An aspartate on a strand of the ribonuclease E inhibitor RraB, from Pseudomonadota, marks this site: a row of binder arginines gathers around it, and a binder strand pairs with its backbone. The starting design is an 88-residue minibinder. All structures and effects on binding here are computed estimates, untested by experiment.

Target: MFANMKAHTAWDLNGDLLWGYYFTAASKPELEEASKALVARGYRLVEVRPLEKASAGVPDLWQLHVERVEHHTPESLLARNEELYALAAKLRLNSYDGMDVGPAK

Starting design: QKKKKIIKYLLFFKKQLKKILSDDDDDESDEERYLRIRRKMRSLMRKVRKESKNKEEVEEASFLLFLALLGLIKDDPNEEPRYTVPVN

In silico complex, binder last:
């Protein structure tokens, strides 16, 4: 990830980037509860929305999208992923579903 | 085998990204467009994760999606690249 960003972008990897973090759950109220916990920790709420059904056999899922303008190293991102994975487990969410990253506006 | 899968991912992602980037929604603000693109890219990676055999394949596909996006928005000041990374 970081090697790919360094090799293929002019992004300042030593500065702040816009990091998005994503969670899923079976219900909207579960994600609204999680959003409150994340906002209290300094994340900005972007949205809670339903996901498209992949097929009739797949349960309906909801997605929480939060974001934060911040600096990460490979080590701090690993630690953050562990924190978010543990938070999702503590709150009994379906998953911590990953991230995205790009320039801050 | 590996080269063939890489080419398949790149062709698939380029086709999907061309549709996403050319979507005819003129009433959309720049921020709304950016969010819609982030949603679509995450949806693509969710499909890849569902169909993939292992974590390494998903990580490689995530990078190929990023490369495909960079290639399509090259020299477009109105487009902002995102690196989309699924977990699990």
């Amino acid at each position: 990830m970081f090697a790919n960003m360094k090799a293929h972008t002019a992004w300042d990897l030593n500065g702040d980037l816009l990091w998005g973090y994503y969670f899923t759950a079976a219900s909207k109220p579960e994600l609204e509860e999680a959003s409150k916990a994340l906002v209290a920790r300094g994340y900005r709420l972007v949205e809670v929305r339903p996901l498209e059904k992949a097929s009739a056999g797949v349960p309906d899922l909801w997605q929480l999208h939060v974001e934060r303008v911040e600096h990460h190293t490979p080590e701090s991102l690993l630690a953050r992923n562990e924190e978010l994975y543990a938070l999702a487990a503590k709150l009994r969410l379906n998953s911590y579903d990953g991230m995205d990253v790009g320039p801050a506006k | 085998q590996k080269k063939k899968k890489i080419i398949k991912y790149l062709l698939f992602f380029k086709k999907q990204l061309k549709k996403i980037l050319s979507d005819d929604d003129d009433d959309e603000s720049d921020e709304e467009r950016y969010l819609r693109i982030r949603r679509k890219m995450r949806s693509l990676m969710r499909k890849v994760r569902k169909e993939s055999k292992n974590k390494e394949e998903v990580e490689e596909a995530s990078f190929l999606l990023f490369l495909a996006l960079l290639g399509l928005i090259k020299d477009d000041p109105n487009e902002e690249p995102r690196y989309t990374v699924p977990v699990n």

The aspartate is target D97. The binder's second helix lies across the target's sheet, its third helix meets target N4 to W11, and its strand runs alongside target D97 to V101. Each step modifies the running best, initially the starting design.

## Step 1: L70->Y

Binder L70, in the third helix, rests against target H8. Carrying L70->Y, the modeled complex appears less stable than the running best. The tyrosine finds no steady partner, and binder L67 also loses H8, suggesting that the ring is too bulky here.

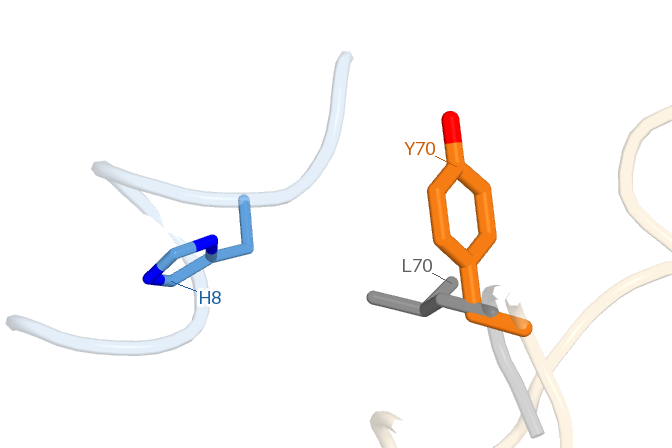
L70->Y beside target H8, with the old side chain gray, the new one orange and target residues blue. Here and below, any dashes link polar atoms that lie close in one sampled model; the description keeps to bonds found in a majority of the models.

## Step 2: R46->E/R49->L/F63->V/E80->Q

On the binder's second helix, R46 contacts target L51 and Q63, and both R46 and R49 form salt bridges with target D97. Binder F63 lies against target N4 and H8, while loop residue E80 grazes target P103 and K105. The variant is predicted to bind less tightly than the running best. E46 keeps only the Q63 hydrogen bond, L49 disengages, V63 loses H8 and Q80 just brushes P103. Removing positive charge around D97 is a plausible cause, though no substitution is isolated.

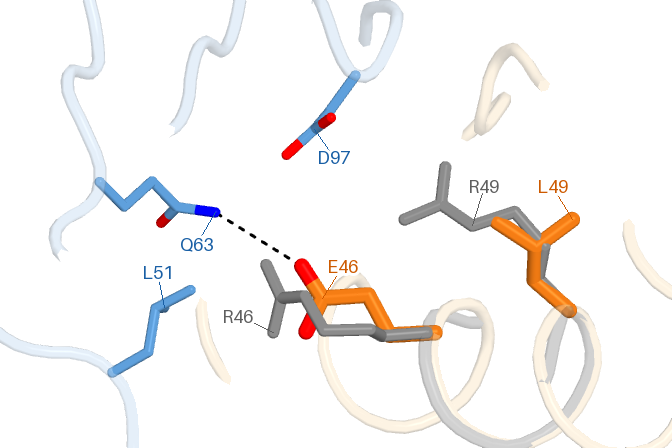
R46->E/R49->L with target L51, Q63 and D97.

## Step 3: R82->Y

Binder loop residue R82 lies along target L18 and D100 to G102, with backbone hydrogen bonds and a salt bridge to D100. Once R82->Y is made, the predicted interaction is preserved, and the running best stands. Tyrosine retains only G102, and binder R49 and V87 lose hydrogen bonds to the D97 backbone. Binder E80 settles against target P103, but the contacts do not fully explain the tolerance.

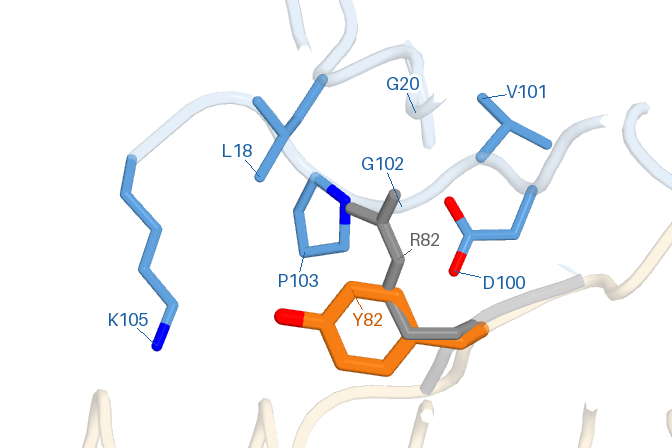
R82->Y with target L18, D100, V101, G102 and P103.

## Step 4: E80->N

Binder E80 only skims target P103 and K105. Carrying E80->N, the design is predicted to be a stronger binder and becomes the running best. Asparagine hydrogen-bonds to the P103 backbone. Its short, neutral amide can donate a hydrogen bond where glutamate cannot, which may explain the gain.

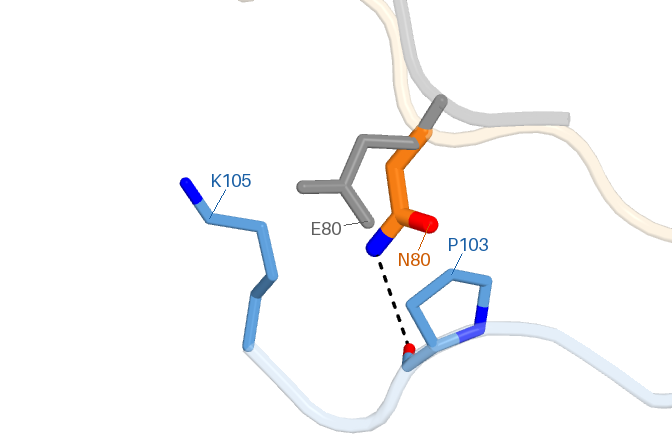
E80->N with target P103 and K105.

## Step 5: R42->W

Binder R42, in the second helix, contacts target Y22 and M99 and hydrogen-bonds to the backbone of D97 and M99. The modeled complex suggests that R42->W does not change binding, so arginine stays. Tryptophan covers Y22 and D97 to M99, while binder R49 loses its bond to the D97 backbone. Broad ring contact apparently offsets the missing hydrogen bonds.

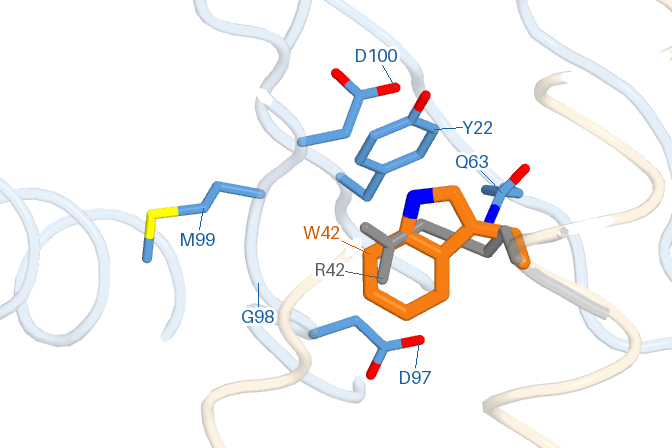
R42->W with target Y22, D97, G98 and M99.

## Step 6: L35->E/R39->E/F63->R/R82->K

Binder L35 leans on target V46 and E47, and binder R39 pairs with E47 despite nearby target R49. Binder F63 covers target N4 and H8, and R82 bridges to target D100. With these substitutions, the modeled complex appears far less stable than the running best. The binder cannot be placed reliably, so new contacts are unknown. Placing glutamates beside E47 could cause repulsion, but the changes cannot be separated.

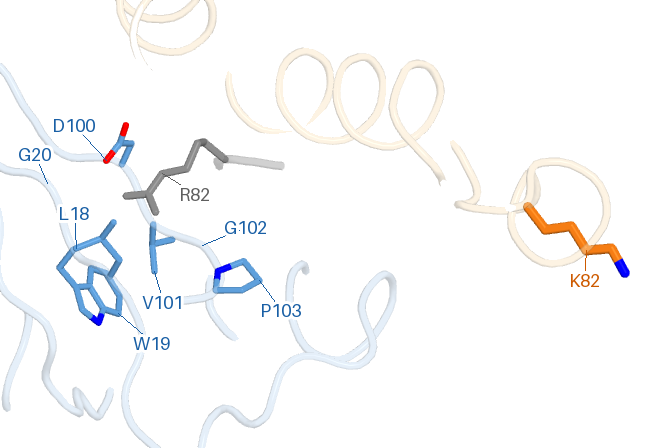
R82->K, laid onto the earlier design's pose, with target L18 and D100 to P103.

## Step 7: R38->K

Binder R38, in the second helix, hydrogen-bonds to target H65 and forms salt bridges with target E67 and D100. The R38->K variant is expected to bind less tightly than the running best. Lysine keeps only E67, and binder L35 loses target V46. Charge alone seems insufficient: arginine's broad guanidinium group can reach several partners at once.

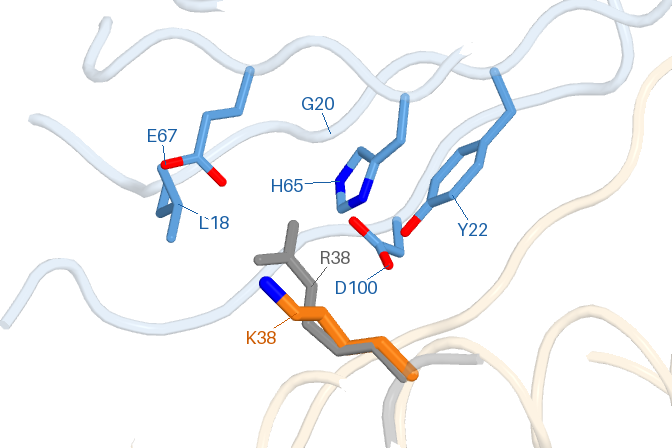
R38->K with target H65, E67 and D100.

## Step 8: Y34->R/R38->W/P81->D/R82->W

Binder Y34 grazes target L18 and P103, P81 touches target W11, and R38 and R82 share target D100. Once these substitutions are made, the predicted interaction is severely undermined, and no dependable binding position emerges. Replacing both of D100's arginine partners with bulky neutral rings is a likely contributor, though individual effects are unresolved.

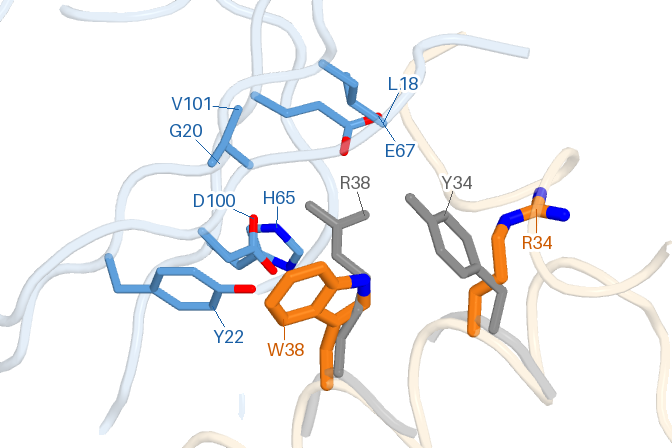
R38->W/Y34->R, laid onto the earlier design's pose, with target L18, H65, E67 and D100.

## Step 9: P86->I

P86, in the binder's strand, makes only glancing contact with target D97 and G98. Carrying P86->I, the design is probably a stronger binder by prediction, and it becomes the running best. Isoleucine rests against D97, although binder R49 loses its hydrogen bond to that residue's backbone. A beta-branched residue generally suits a strand better than proline, which may matter more than the added contact.

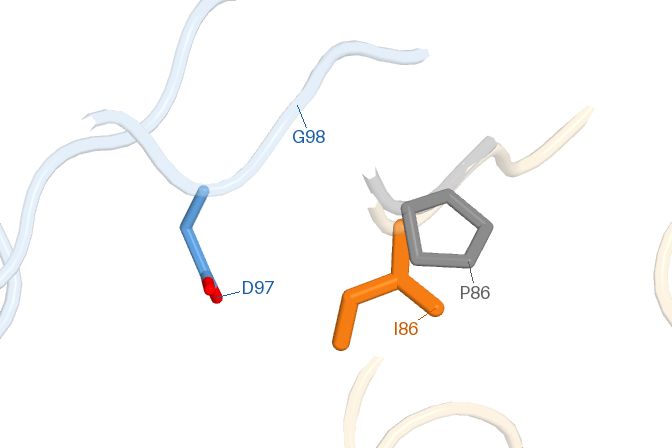
P86->I with target D97 and G98.

## Step 10: Y34->Q/R42->F/I73->T/V87->F

Binder Y34 skims target L18 and P103, and I73 has no steady partner. Binder R42 meets target Y22 and the D97 and M99 backbone, while V87 contacts target Y85 and Y96 to G98. The modeled complex suggests that this set tightens binding, and all four substitutions are carried forward.

F42 lies over Y22, D97 and G98. F87 keeps valine's contacts, including the backbone pairing with D97, and adds M99. Q34 and T73 make no lasting contact. Elsewhere, binder R38 settles against target H65 and L70 reaches T9, while binder R46 loses its Q63 bond, P81 leaves W11 and R82 loses its bond to the D100 backbone. Aromatic packing may drive the gain, but the credit belongs to the set.

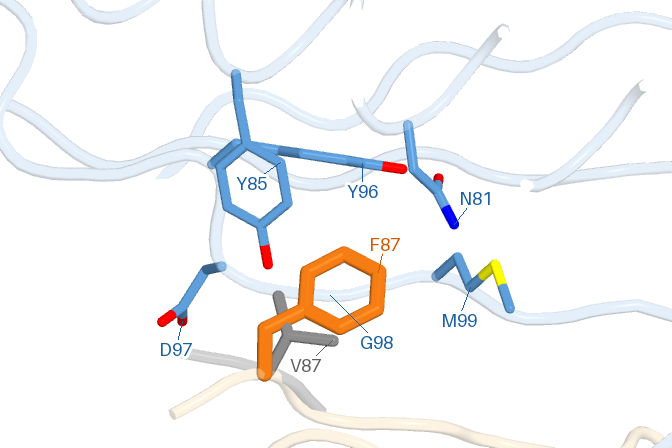
V87->F with target Y85, Y96, D97, G98 and M99.

## Step 11: T84->V

T84, in the binder's strand, lightly brushes target M99 and D100. Carrying T84->V, the modeled complex appears as stable as the running best, which is retained. The similarly shaped valine is equally peripheral, so the hydroxyl seems dispensable. Binder P81 regains target W11, while Y83 loses target M5.

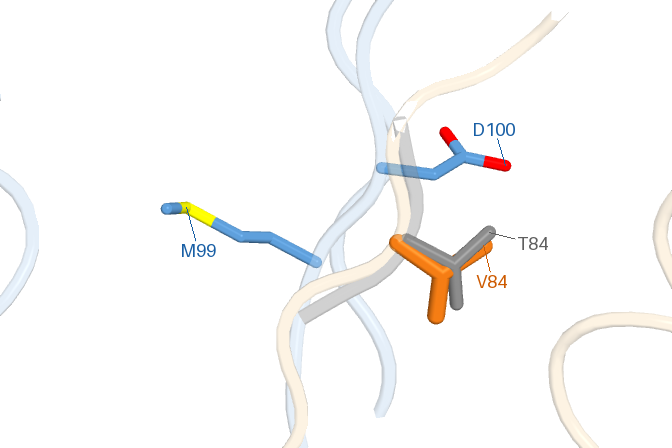
T84->V with target M99 and D100.

## Step 12: L67->I

Binder L67, in the third helix, sits against target H8. The L67->I variant should, by prediction, bind as well as the running best, and leucine stays. Isoleucine keeps the contact, suggesting that exact shape matters little here.

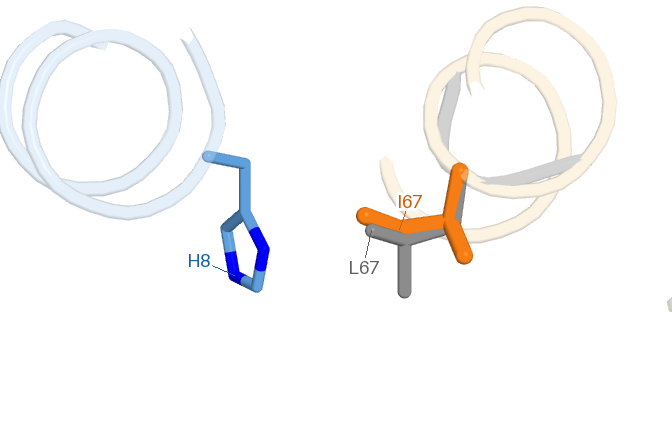
L67->I with target H8.

## Step 13: F63->H

Binder F63 covers target N4 and H8. Once F63->H is made, the computed interaction is preserved, and the running best is unchanged. Histidine touches and hydrogen-bonds to N4 but leaves H8, and binder Y83 loses target M5. The polar gain may balance the lost packing.

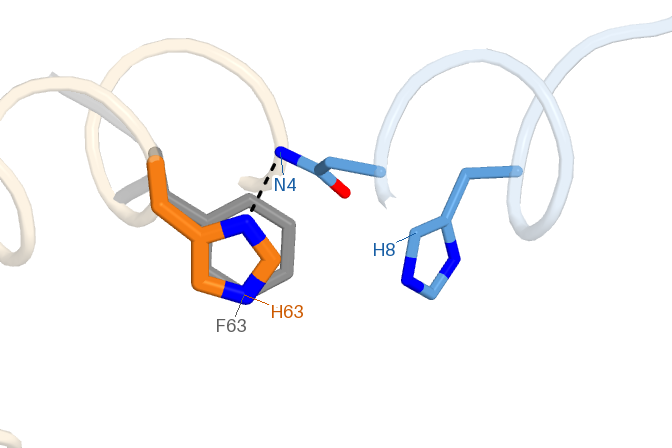
F63->H with target N4 and H8.

## Step 14: R38->F

Binder R38 lies against target H65, hydrogen-bonds to it and bridges target E67 and D100. Carrying R38->F, the design is predicted to be a far weaker binder than the running best, and its placement becomes uncertain. Phenylalanine offers neither charge nor a side-chain hydrogen bond donor, probably leaving this acidic patch unsatisfied.

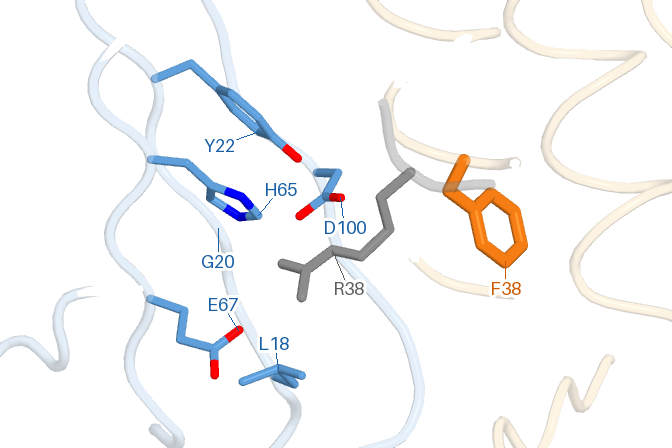
R38->F, laid onto the earlier design's pose, with target H65, E67 and D100.

## Step 15: L67->E

Binder L67 again starts against target H8. The modeled complex suggests that L67->E does not change binding, and it is not adopted. Glutamate only grazes H8. Together with the isoleucine result, this implies that the contact contributes little.

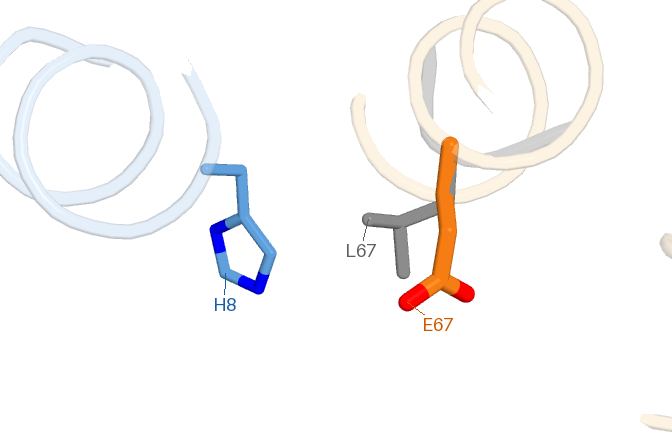
L67->E with target H8.

## Step 16: F42->Y

Binder F42 rests on target Y22, D97 and G98. Carrying F42->Y, the modeled complex appears as stable as the running best, so phenylalanine remains. Tyrosine keeps those contacts and adds hydrogen bonds to D97 and the D97 and G98 backbone. These may merely repay the cost of taking its hydroxyl out of water.

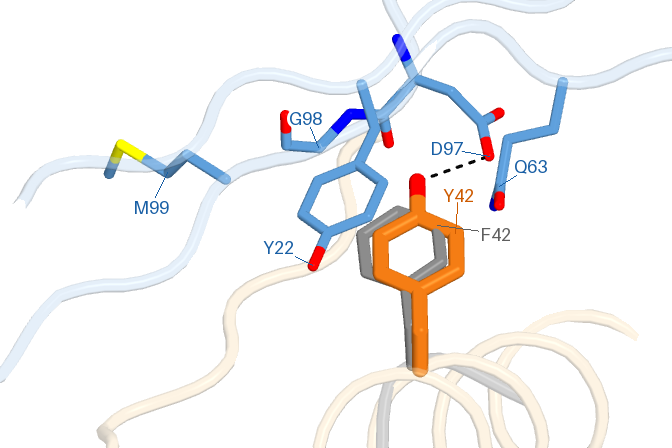
F42->Y with target Y22, D97 and G98.

## Step 17: L35->A/F63->H/Y83->D/F87->I

Binder L35 touches target V46 and E47, and F63 touches N4 and H8. In the binder's strand, Y83 lies against target M1, N4 and M5, while F87 spans target Y85 and Y96 to M99. The variant is expected to bind far less tightly than the running best.

A35 disengages, H63 holds only N4, and I87 retains Y96 and G98. D83 still hydrogen-bonds to N4 but loses tyrosine's packing. Backbone pairing with target V101 and D97 survives, yet binder R38 trades target E67 and D100 for E47, and F42 leaves D97. Because F63->H alone is neutral, shrinking the other side chains is the likelier cause.

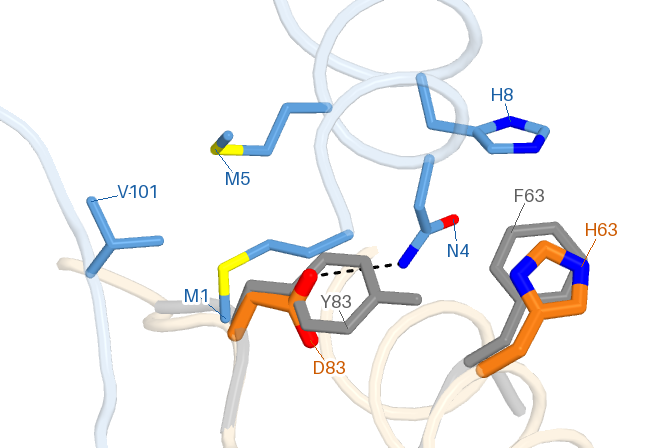
Y83->D/F63->H with target M1, N4, M5, H8 and V101.

## Step 18: R82->Q

Binder R82 hydrogen-bonds to the target L18 backbone, lies along L18 and D100 to G102, and pairs with D100. Once R82->Q is made, the predicted interaction is undermined. Glutamine merely skims target V101 to P103, and contacts of binder R38 with H65, L70 with T9 and F87 with D97 lapse. Since tyrosine is tolerated in step 3, albeit in an earlier design, lost bulk may matter alongside lost charge.

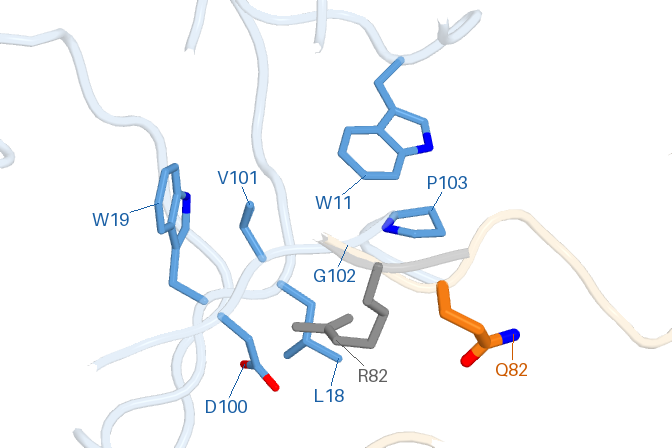
R82->Q with target L18 and D100 to P103.

## Step 19: I86->D

In the running best, binder I86 only lightly touches target D97 and G98. Carrying I86->D, the design is predicted to be a weaker binder. The new carboxylate sits close to D97, so repulsion is a likely reason, perhaps compounded by aspartate's poor fit in strands.

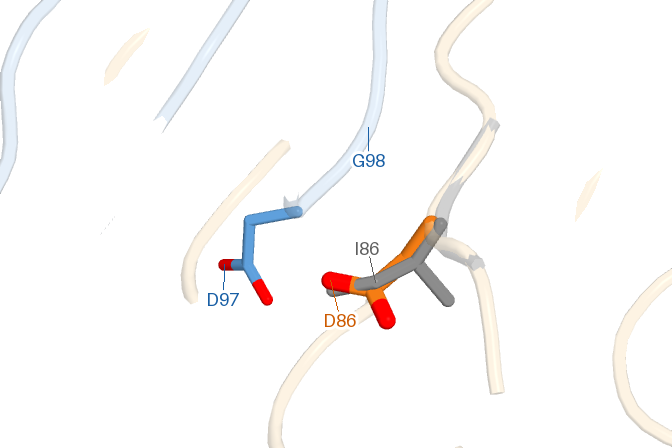
I86->D with target D97 and G98.

## What the predictions favor

The overall best is the step 10 design, carrying Y34->Q/R42->F/I73->T/E80->N/P86->I/V87->F. It is predicted to bind far better than the start, with a confidently modeled interface.

Final design: QKKKKIIKYLLFFKKQLKKILSDDDDDESDEERQLRIRRKMFSLMRKVRKESKNKEEVEEASFLLFLALLGLTKDDPNENPRYTVIFN

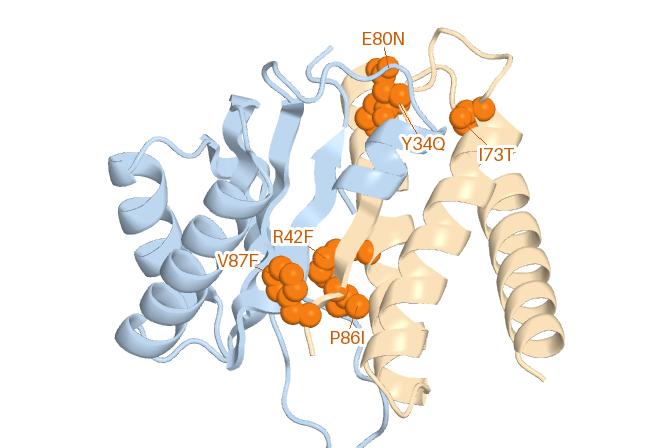
The final complex, with the target pale blue, the binder pale orange and side chains that differ from the start as orange spheres.

Above all, the predictions favor arginine at binder position 38, facing target H65, E67 and D100. The best design also keeps binder R46 and R49 at target D97, and L35 and R39 at target E47, though these are changed only in groups. Position 82 favors a large residue, with arginine or tyrosine serving. Position 42 accepts arginine or an aromatic ring over target Y22.

Along target D97 to V101, the models favor a paired binder strand with substantial nonpolar surface: Y83, V85, I86 and F87. Asparagine is preferred to glutamate at position 80, near target P103. On the third helix, leucine fares better than tyrosine at position 70, while 63 accepts histidine and 67 is permissive, as is strand position 84.

The predictions argue against replacing R38, even with lysine, putting glutamine at 82, placing acidic residues beside target D97 or E47, and shrinking several packed side chains together.